The surface this binder covers is a helical patch on a UPF0033 domain-containing protein from Alkalibaculum sporogenes. It offers leucine, isoleucine, proline and threonine side chains alongside charged lysine, arginine and glutamate. The binder is an 80-residue miniprotein that meets it with its third and fourth helices. Every structure and binding effect here is computed, not measured.

The target sequence: MYKMANIKTLNLYDERCTPILTKTIKELSYMNTNDVLVLNTDNHCALKKVRNLCEERGYHVEIEKLGINDMRYTIRV

The starting binder, our first running best: SEEEEELEYLSPKVIAKIKEFLEKEYPELLKVFEKFIEKKKKGEKKISEEEENKLLRILRRLYEKGLTDLAEALNKMINS

The two are predicted to dock like this:
């Protein structure tokens, strides 16, 4: 019998880039292998830094631009 | 007051514990943390992109090591 992966959604709108990054780092620290964090934000400045974090840790990340002010990062730990 | 809340994030005990962690585990990040603390003591709020990246790395390492109280304090200092 195997354990199902957890999915957590983090909605961060009207926030500056730094709080988005520190909150994302905190949430990821509580997650296990194969868990998924879905980060939704209106701030494009997080793109490079979220991608770099995921690359450094070996997390898979998919990035979707859902609208002008609507970015979604799907991060698998 | 708001000034008193900011000073809570600069606790000498917390700063010393983070420095001790960095000296032992990640000495290459110690200078960046020390510079950040000096900026906060002077009331400077601006953090360069390079400085921020390294502070975020320190934050991640603290969480990864289970040093959650230290990580939360640094998290607040970064965002203050």
């Amino acid at each position: 019998m195997y354990k199902m992966a957890n999915i957590k959604t983090l909605n961060l709108y009207d926030e500056r880039c730094t709080p988005i990054l520190t909150k994302t780092i905190k949430e990821l620290s509580y997650m296990n292998t194969n868990d998924v964090l879905v980060l939704n934000t209106d701030n494009h400045c997080a793109l490079k830094k979220v991608r770099n974090l995921c690359e450094e840790r070996g997390y898979h990340v998919e990035i979707e631009k859902l609208g002008i002010n609507d970015m979604r990062y799907t991060i698998r730990v | 007051s708001e000034e008193e809340e900011e000073l809570e994030y600069l606790s000498p005990k917390v700063i010393a514990k983070i420095k001790e962690f960095l000296e032992k585990e990640y000495p290459e990040l110690l200078k960046v943390f020390e510079k950040f603390i000096e900026k906060k003591k002077k009331g400077e709020k601006k953090i360069s992109e390079e400085e921020e990246n390294k502070l975020l790395r320190i934050l991640r390492r603290l969480y990864e090591k289970g040093l959650t109280d230290l990580a939360e304090a640094l998290n607040k200092m970064i965002n203050s």

If the Y63T mutant were made, would it lose grip on the target? Yes, its predicted grip loosens greatly. The binder's Tyr63, on helix 3, rests against the target's Ile25, Lys26 and Ser29. With threonine, which is probably too short to span them, no reliable binding arrangement emerges.

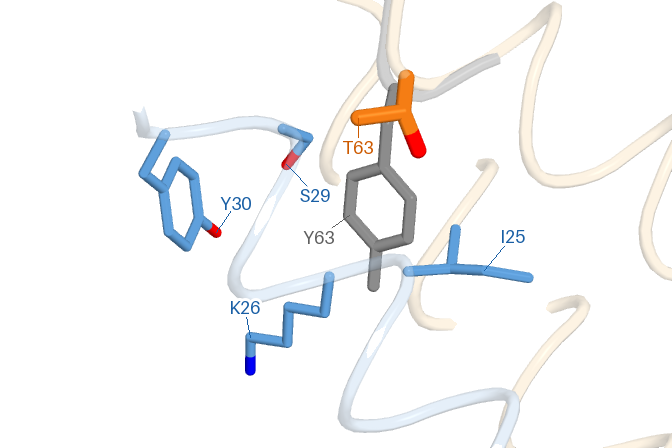
Y63T laid onto the earlier pose, with the old side chain gray, the new one orange, and target Ile25, Lys26, Ser29 and Tyr30 blue. These views use one predicted model apiece and draw its polar contacts as dashes; the description keeps to bonds found in a majority of the models.

What is the binding consequence of E72R? Sharply reduced binding is predicted. Glu72, on the binder's helix 4, lies against target Lys26 and forms a salt bridge with it. Arginine presumably turns that attraction into repulsion, and the binder's placement becomes uncertain.

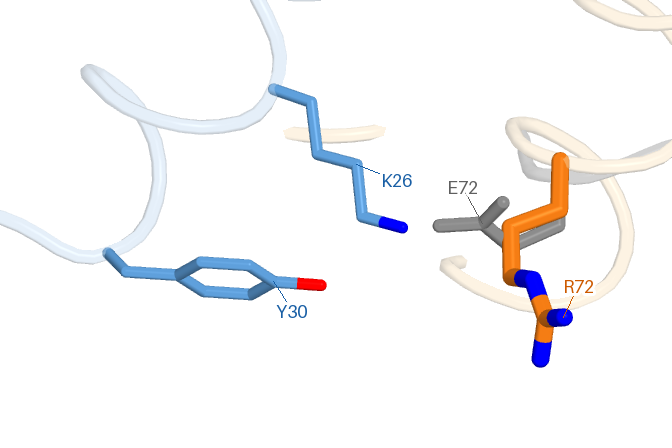
E72R laid onto the earlier pose, beside target Lys26 and Tyr30.

Does E52K compromise recognition of the target? Yes, severely, according to the prediction. The binder's Glu52, on helix 3, hydrogen-bonds to target Thr18 and pairs with target Lys49. The mutant has no dependable pose, plausibly because one lysine now faces another.

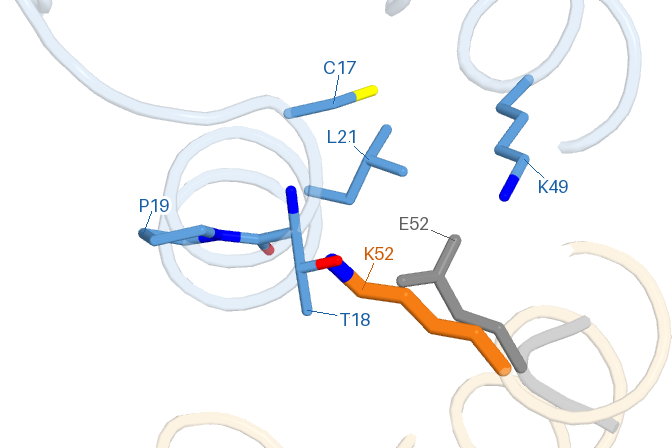
E52K laid onto the earlier pose, near target Thr18 and Lys49.

Were the binder to carry L59T, how would it fare? Likely far worse than the running best. Leu59, on its third helix, nestles against target Thr22 and Ile25. Smaller, more polar threonine probably covers them poorly, and no convincing complex is found.

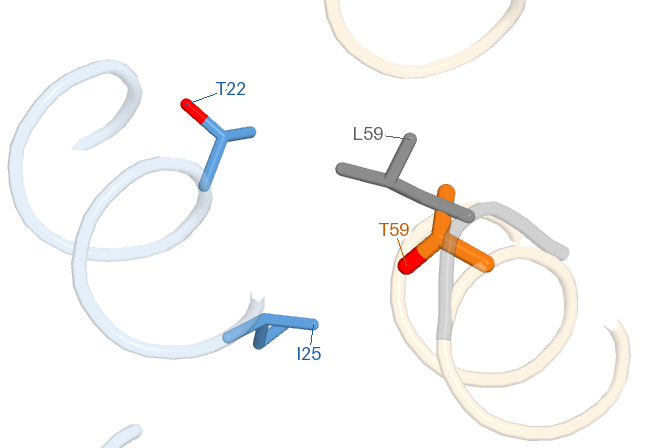
L59T beside target Thr22 and Ile25.

Would the Y63K mutant lose its grip? Yes, a much looser grip is expected, with no trustworthy pose. Lysine has more reach than threonine yet also fails to replace the binder's Tyr63, suggesting that target Ile25, Lys26 and Ser29 favor a broad ring.

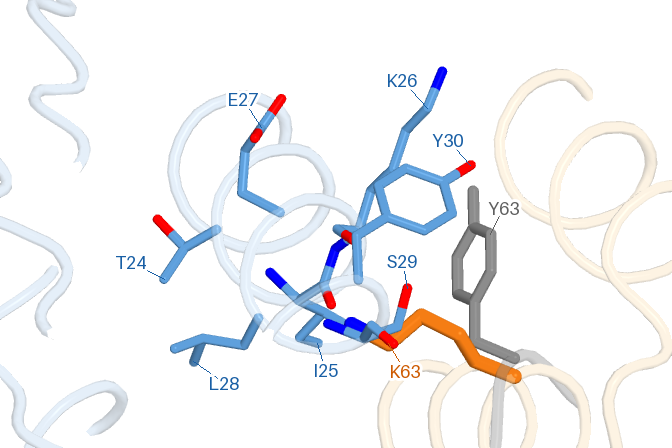
Y63K laid onto the earlier pose, near target Ile25, Lys26 and Ser29.

What does R60M mean for binding? Enhanced binding is predicted, and this mutant becomes the running best. On binder helix 3, Arg60 touches target Ile25, Leu53 and Arg57 and bridges to Glu56, but its charge sits close to that of Arg57. Methionine lies against the target's Leu53, Glu56 and Arg57, apparently supplying packing without the repulsion.

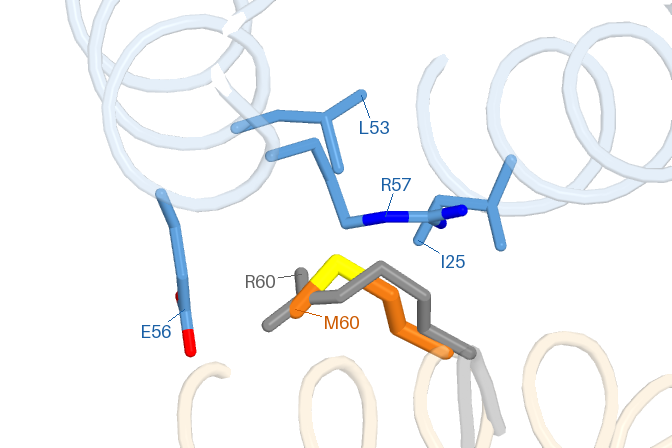
R60M among target Ile25, Leu53, Glu56 and Arg57.

Is recognition compromised by I78A? Yes, modelled recognition suffers badly. The binder's Ile78, on helix 4, only grazes target Thr18 and Thr22. Alanine makes no lasting contact, though binder Asn75 gains contacts with Thr22. These small shifts do not explain so large a loss.

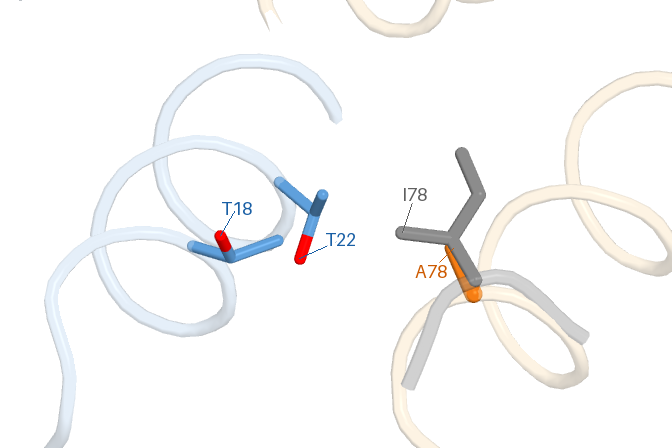
I78A near target Thr18 and Thr22.

How would a binder carrying M60E compare with the running best? It would likely fare far worse. Glutamate gives up methionine's packing to touch target Ile25 and form a salt bridge with target Arg57, while binder Leu56 picks up target Thr22. With the target's Glu56 and Arg57 side by side, either charge may meet an unfriendly neighbor here.

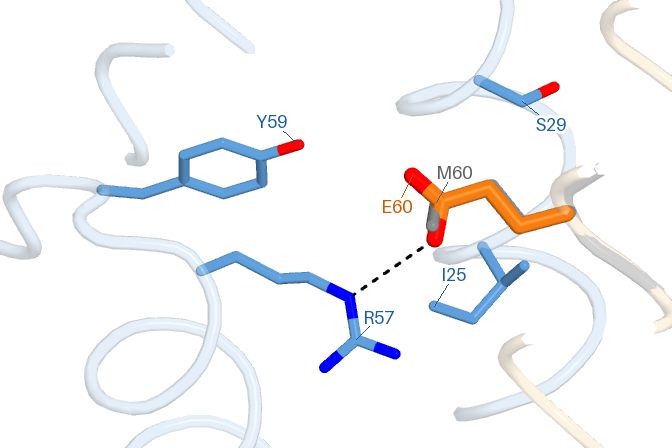
M60E with the old binder laid onto the new pose, near target Ile25, Ser29, Arg57 and Tyr59.

Would R61K loosen the binder's grip? No, the computed grip stays about the same, and Arg61 is kept. This helix 3 arginine forms a salt bridge with target Glu56, whereas lysine sits near the like charge of target Arg57. That bridge seems dispensable.

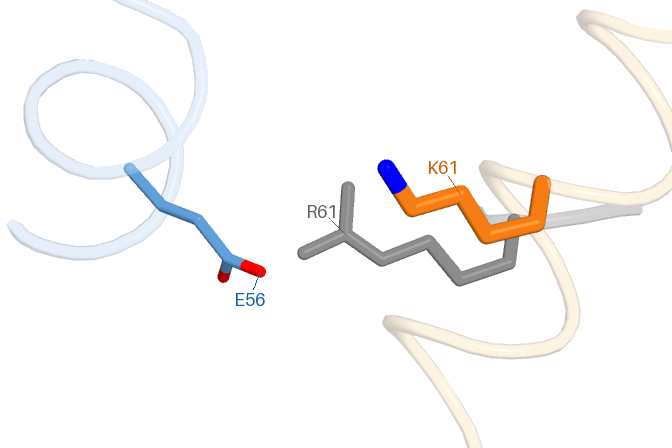
R61K beside target Glu56.

What is the consequence of N79W for binding? Predicted binding falls steeply. Asn79, on binder helix 4, touches target Pro19 and hydrogen-bonds to target Thr22. Tryptophan may be too bulky to fit or preserve that bond, and the mutant cannot be placed with confidence.

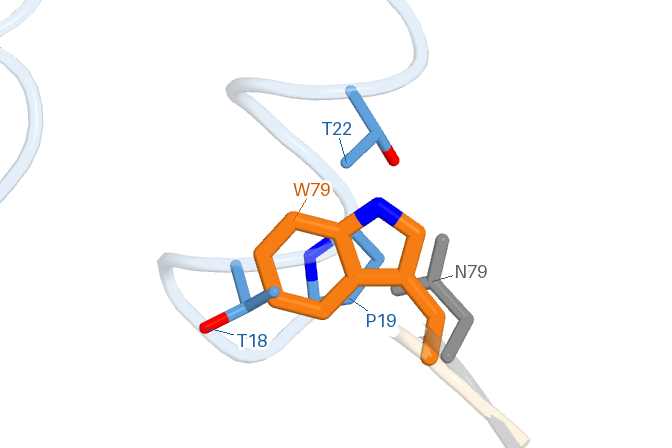
N79W laid onto the earlier pose, near target Thr18, Pro19 and Thr22.

Does I78L impair recognition? No, predicted recognition improves, and I78L joins R60M in the running best. Where the binder's isoleucine merely brushes target Thr18 and Thr22, leucine settles against Thr22. The two are the same size, so leucine's different branching probably fits a spot that alanine cannot reach.

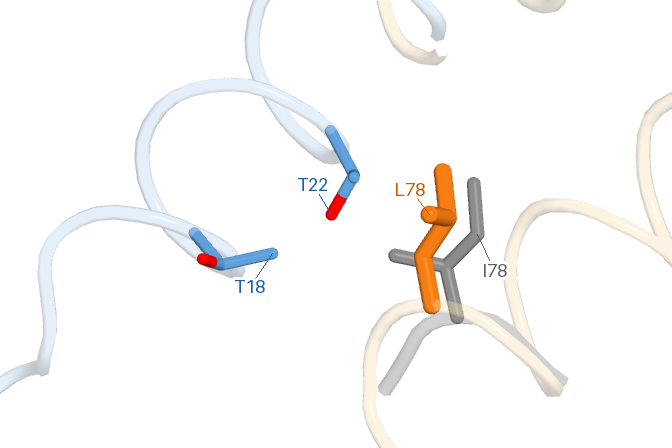
I78L near target Thr18 and Thr22.

Were the binder to carry E72D, how would it do? Likely on par with the running best, which keeps Glu72. The shorter aspartate loses the packing against target Lys26 but retains the salt bridge. Together with E72R, this suggests that charge matters more than length.

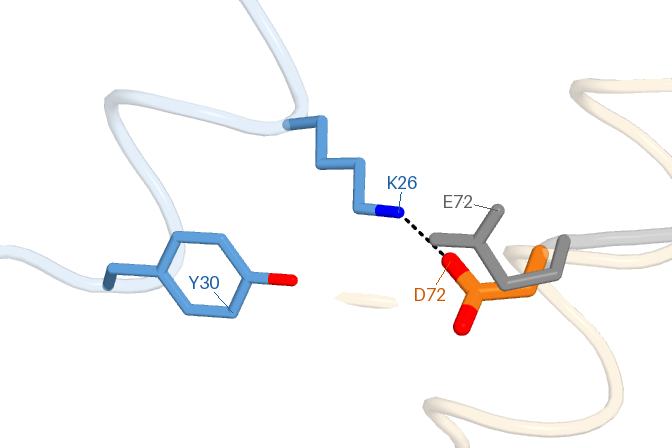
E72D beside target Lys26 and Tyr30.

If N53D were made, would the grip slip? No, it is predicted to hold about as before, so Asn53 stays. This binder residue on helix 3 hydrogen-bonds to target Lys49. Aspartate makes a salt bridge instead, apparently an even trade.

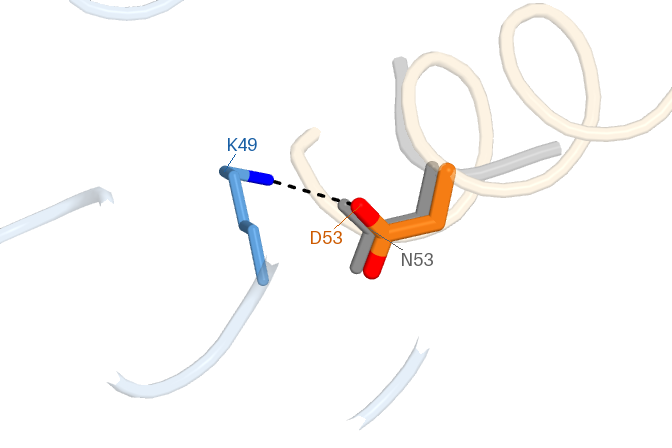
N53D beside target Lys49.

What does E64R do to binding? It reduces it in the model. The binder's Glu64, on helix 3, leans on target Arg57, while arginine contacts target Ser29 instead, perhaps pushed away by like charge. Elsewhere, binder Met60 and Arg61 lose contacts with target Glu56, and binder Tyr63 loses target Ile25. New contacts with target Leu28 and Lys49 do not appear to compensate.

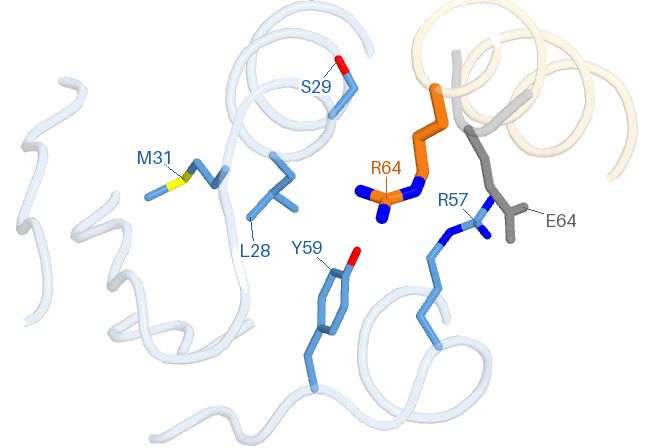
E64R among target Leu28, Ser29 and Arg57.

Does E49I compromise recognition? Yes, a large loss is predicted. The binder's Glu49, on helix 3, only skims target Lys49, and isoleucine holds no steady contact. The contacts leave the size of the drop unexplained, though longer-range attraction to the lysine may matter.

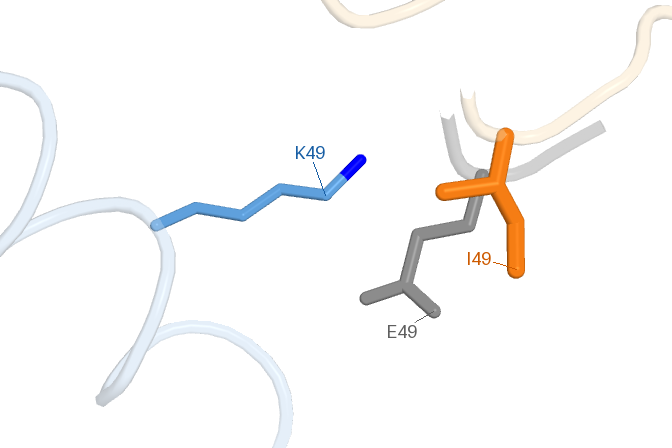
E49I near target Lys49.

How would the binder fare with N53R? Likely level with the running best, so the mutation is not adopted. Arginine trades the hydrogen bond to target Lys49 for packing and a salt bridge with target Glu56. The binder's Arg57, Met60 and Arg61 each lose some contact with that glutamate, which may cancel any gain.

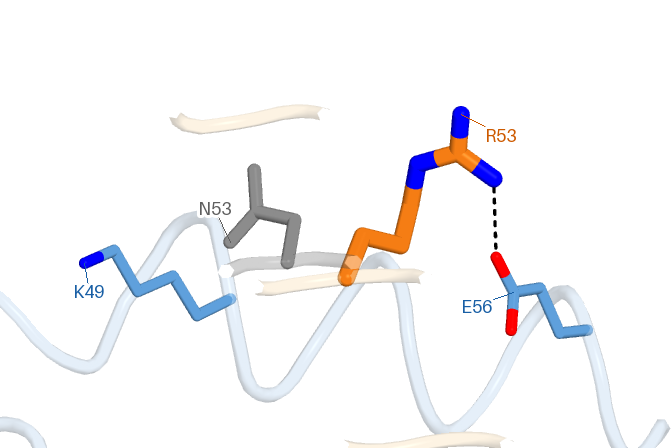
N53R with target Lys49 and Glu56.

Would the E52Q mutant lose grip? Yes, its modelled grip weakens. Glutamine keeps the hydrogen bond to target Thr18, and it touches and hydrogen-bonds to target Lys49, but cannot form a salt bridge. Alongside the steeper loss from E52K, this points to a need for negative charge.

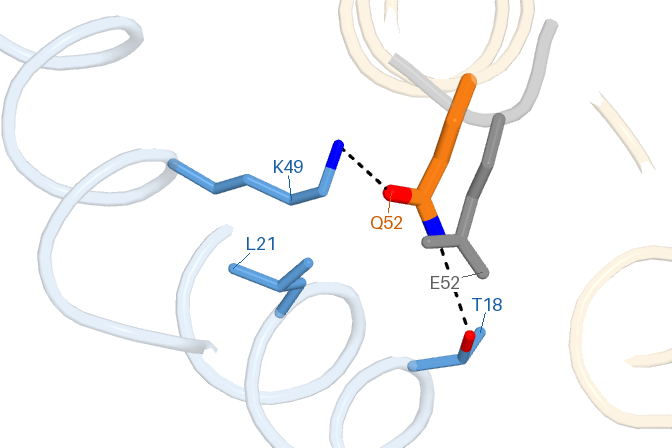
E52Q among target Thr18, Leu21 and Lys49.

What is the effect of R57H on binding? Reduced binding is expected. The binder's Arg57, on helix 3, lies along target Glu56 and forms a salt bridge with it. Histidine, shorter and mostly uncharged, keeps only the packing. Binder Met60 also loses touch with Glu56, but N53R tolerates that, so the missing bridge is the likelier cause.

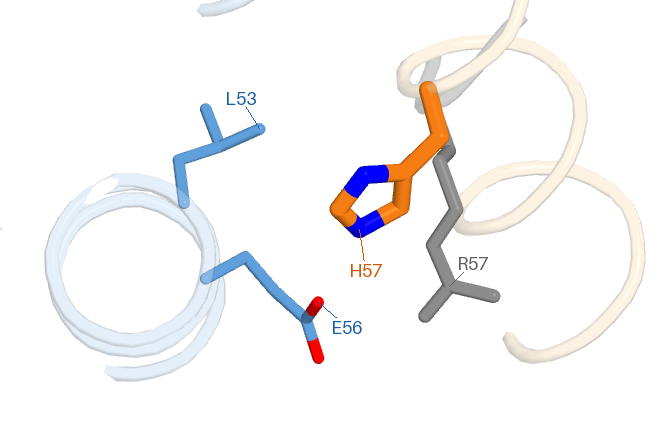
R57H near target Leu53 and Glu56.

The best design overall carries R60M and I78L, and is predicted to bind better than the start through a confidently modelled interface: SEEEEELEYLSPKVIAKIKEFLEKEYPELLKVFEKFIEKKKKGEKKISEEEENKLLRILMRLYEKGLTDLAEALNKMLNS

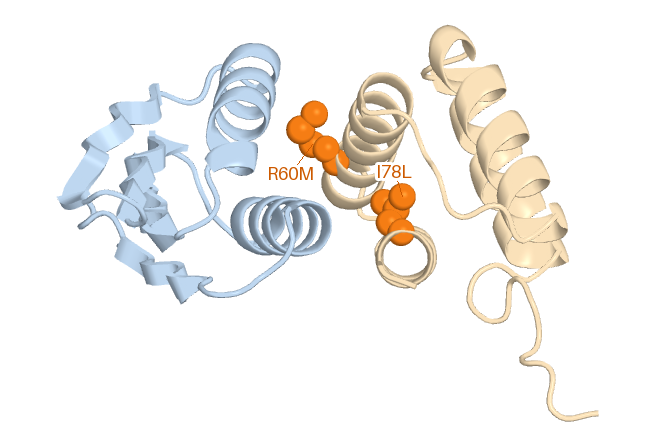
The final complex, with the target pale blue, the binder pale orange, and the R60M and I78L side chains as orange spheres.

So what does this target want? The predictions favor close packing over its Leu21, Thr22, Ile25 and Leu53, supplied by the binder's Leu59, Met60, Tyr63 and Leu78, along with the untested Leu56. Among the side chains tried, they prefer a full-sized hydrophobic one at binder position 59, uncharged methionine at 60, an aromatic ring at 63 and leucine's shape at 78. At 79, they prefer a compact partner that can hydrogen-bond to target Thr22.

Around that packing, they favor complementary charges: an acid at binder position 52 for target Lys49, either acid at 72 for target Lys26, and arginine at 57 for target Glu56. The binder's glutamates at 49 and 64 are also worth keeping, while positions 53 and 61 tolerate the polar replacements tried. The changes the predictions disfavor are reversing or removing those favored charges, putting a charge at 60, shrinking 59 or 78, giving up the ring at 63, and placing a bulky side chain at 79.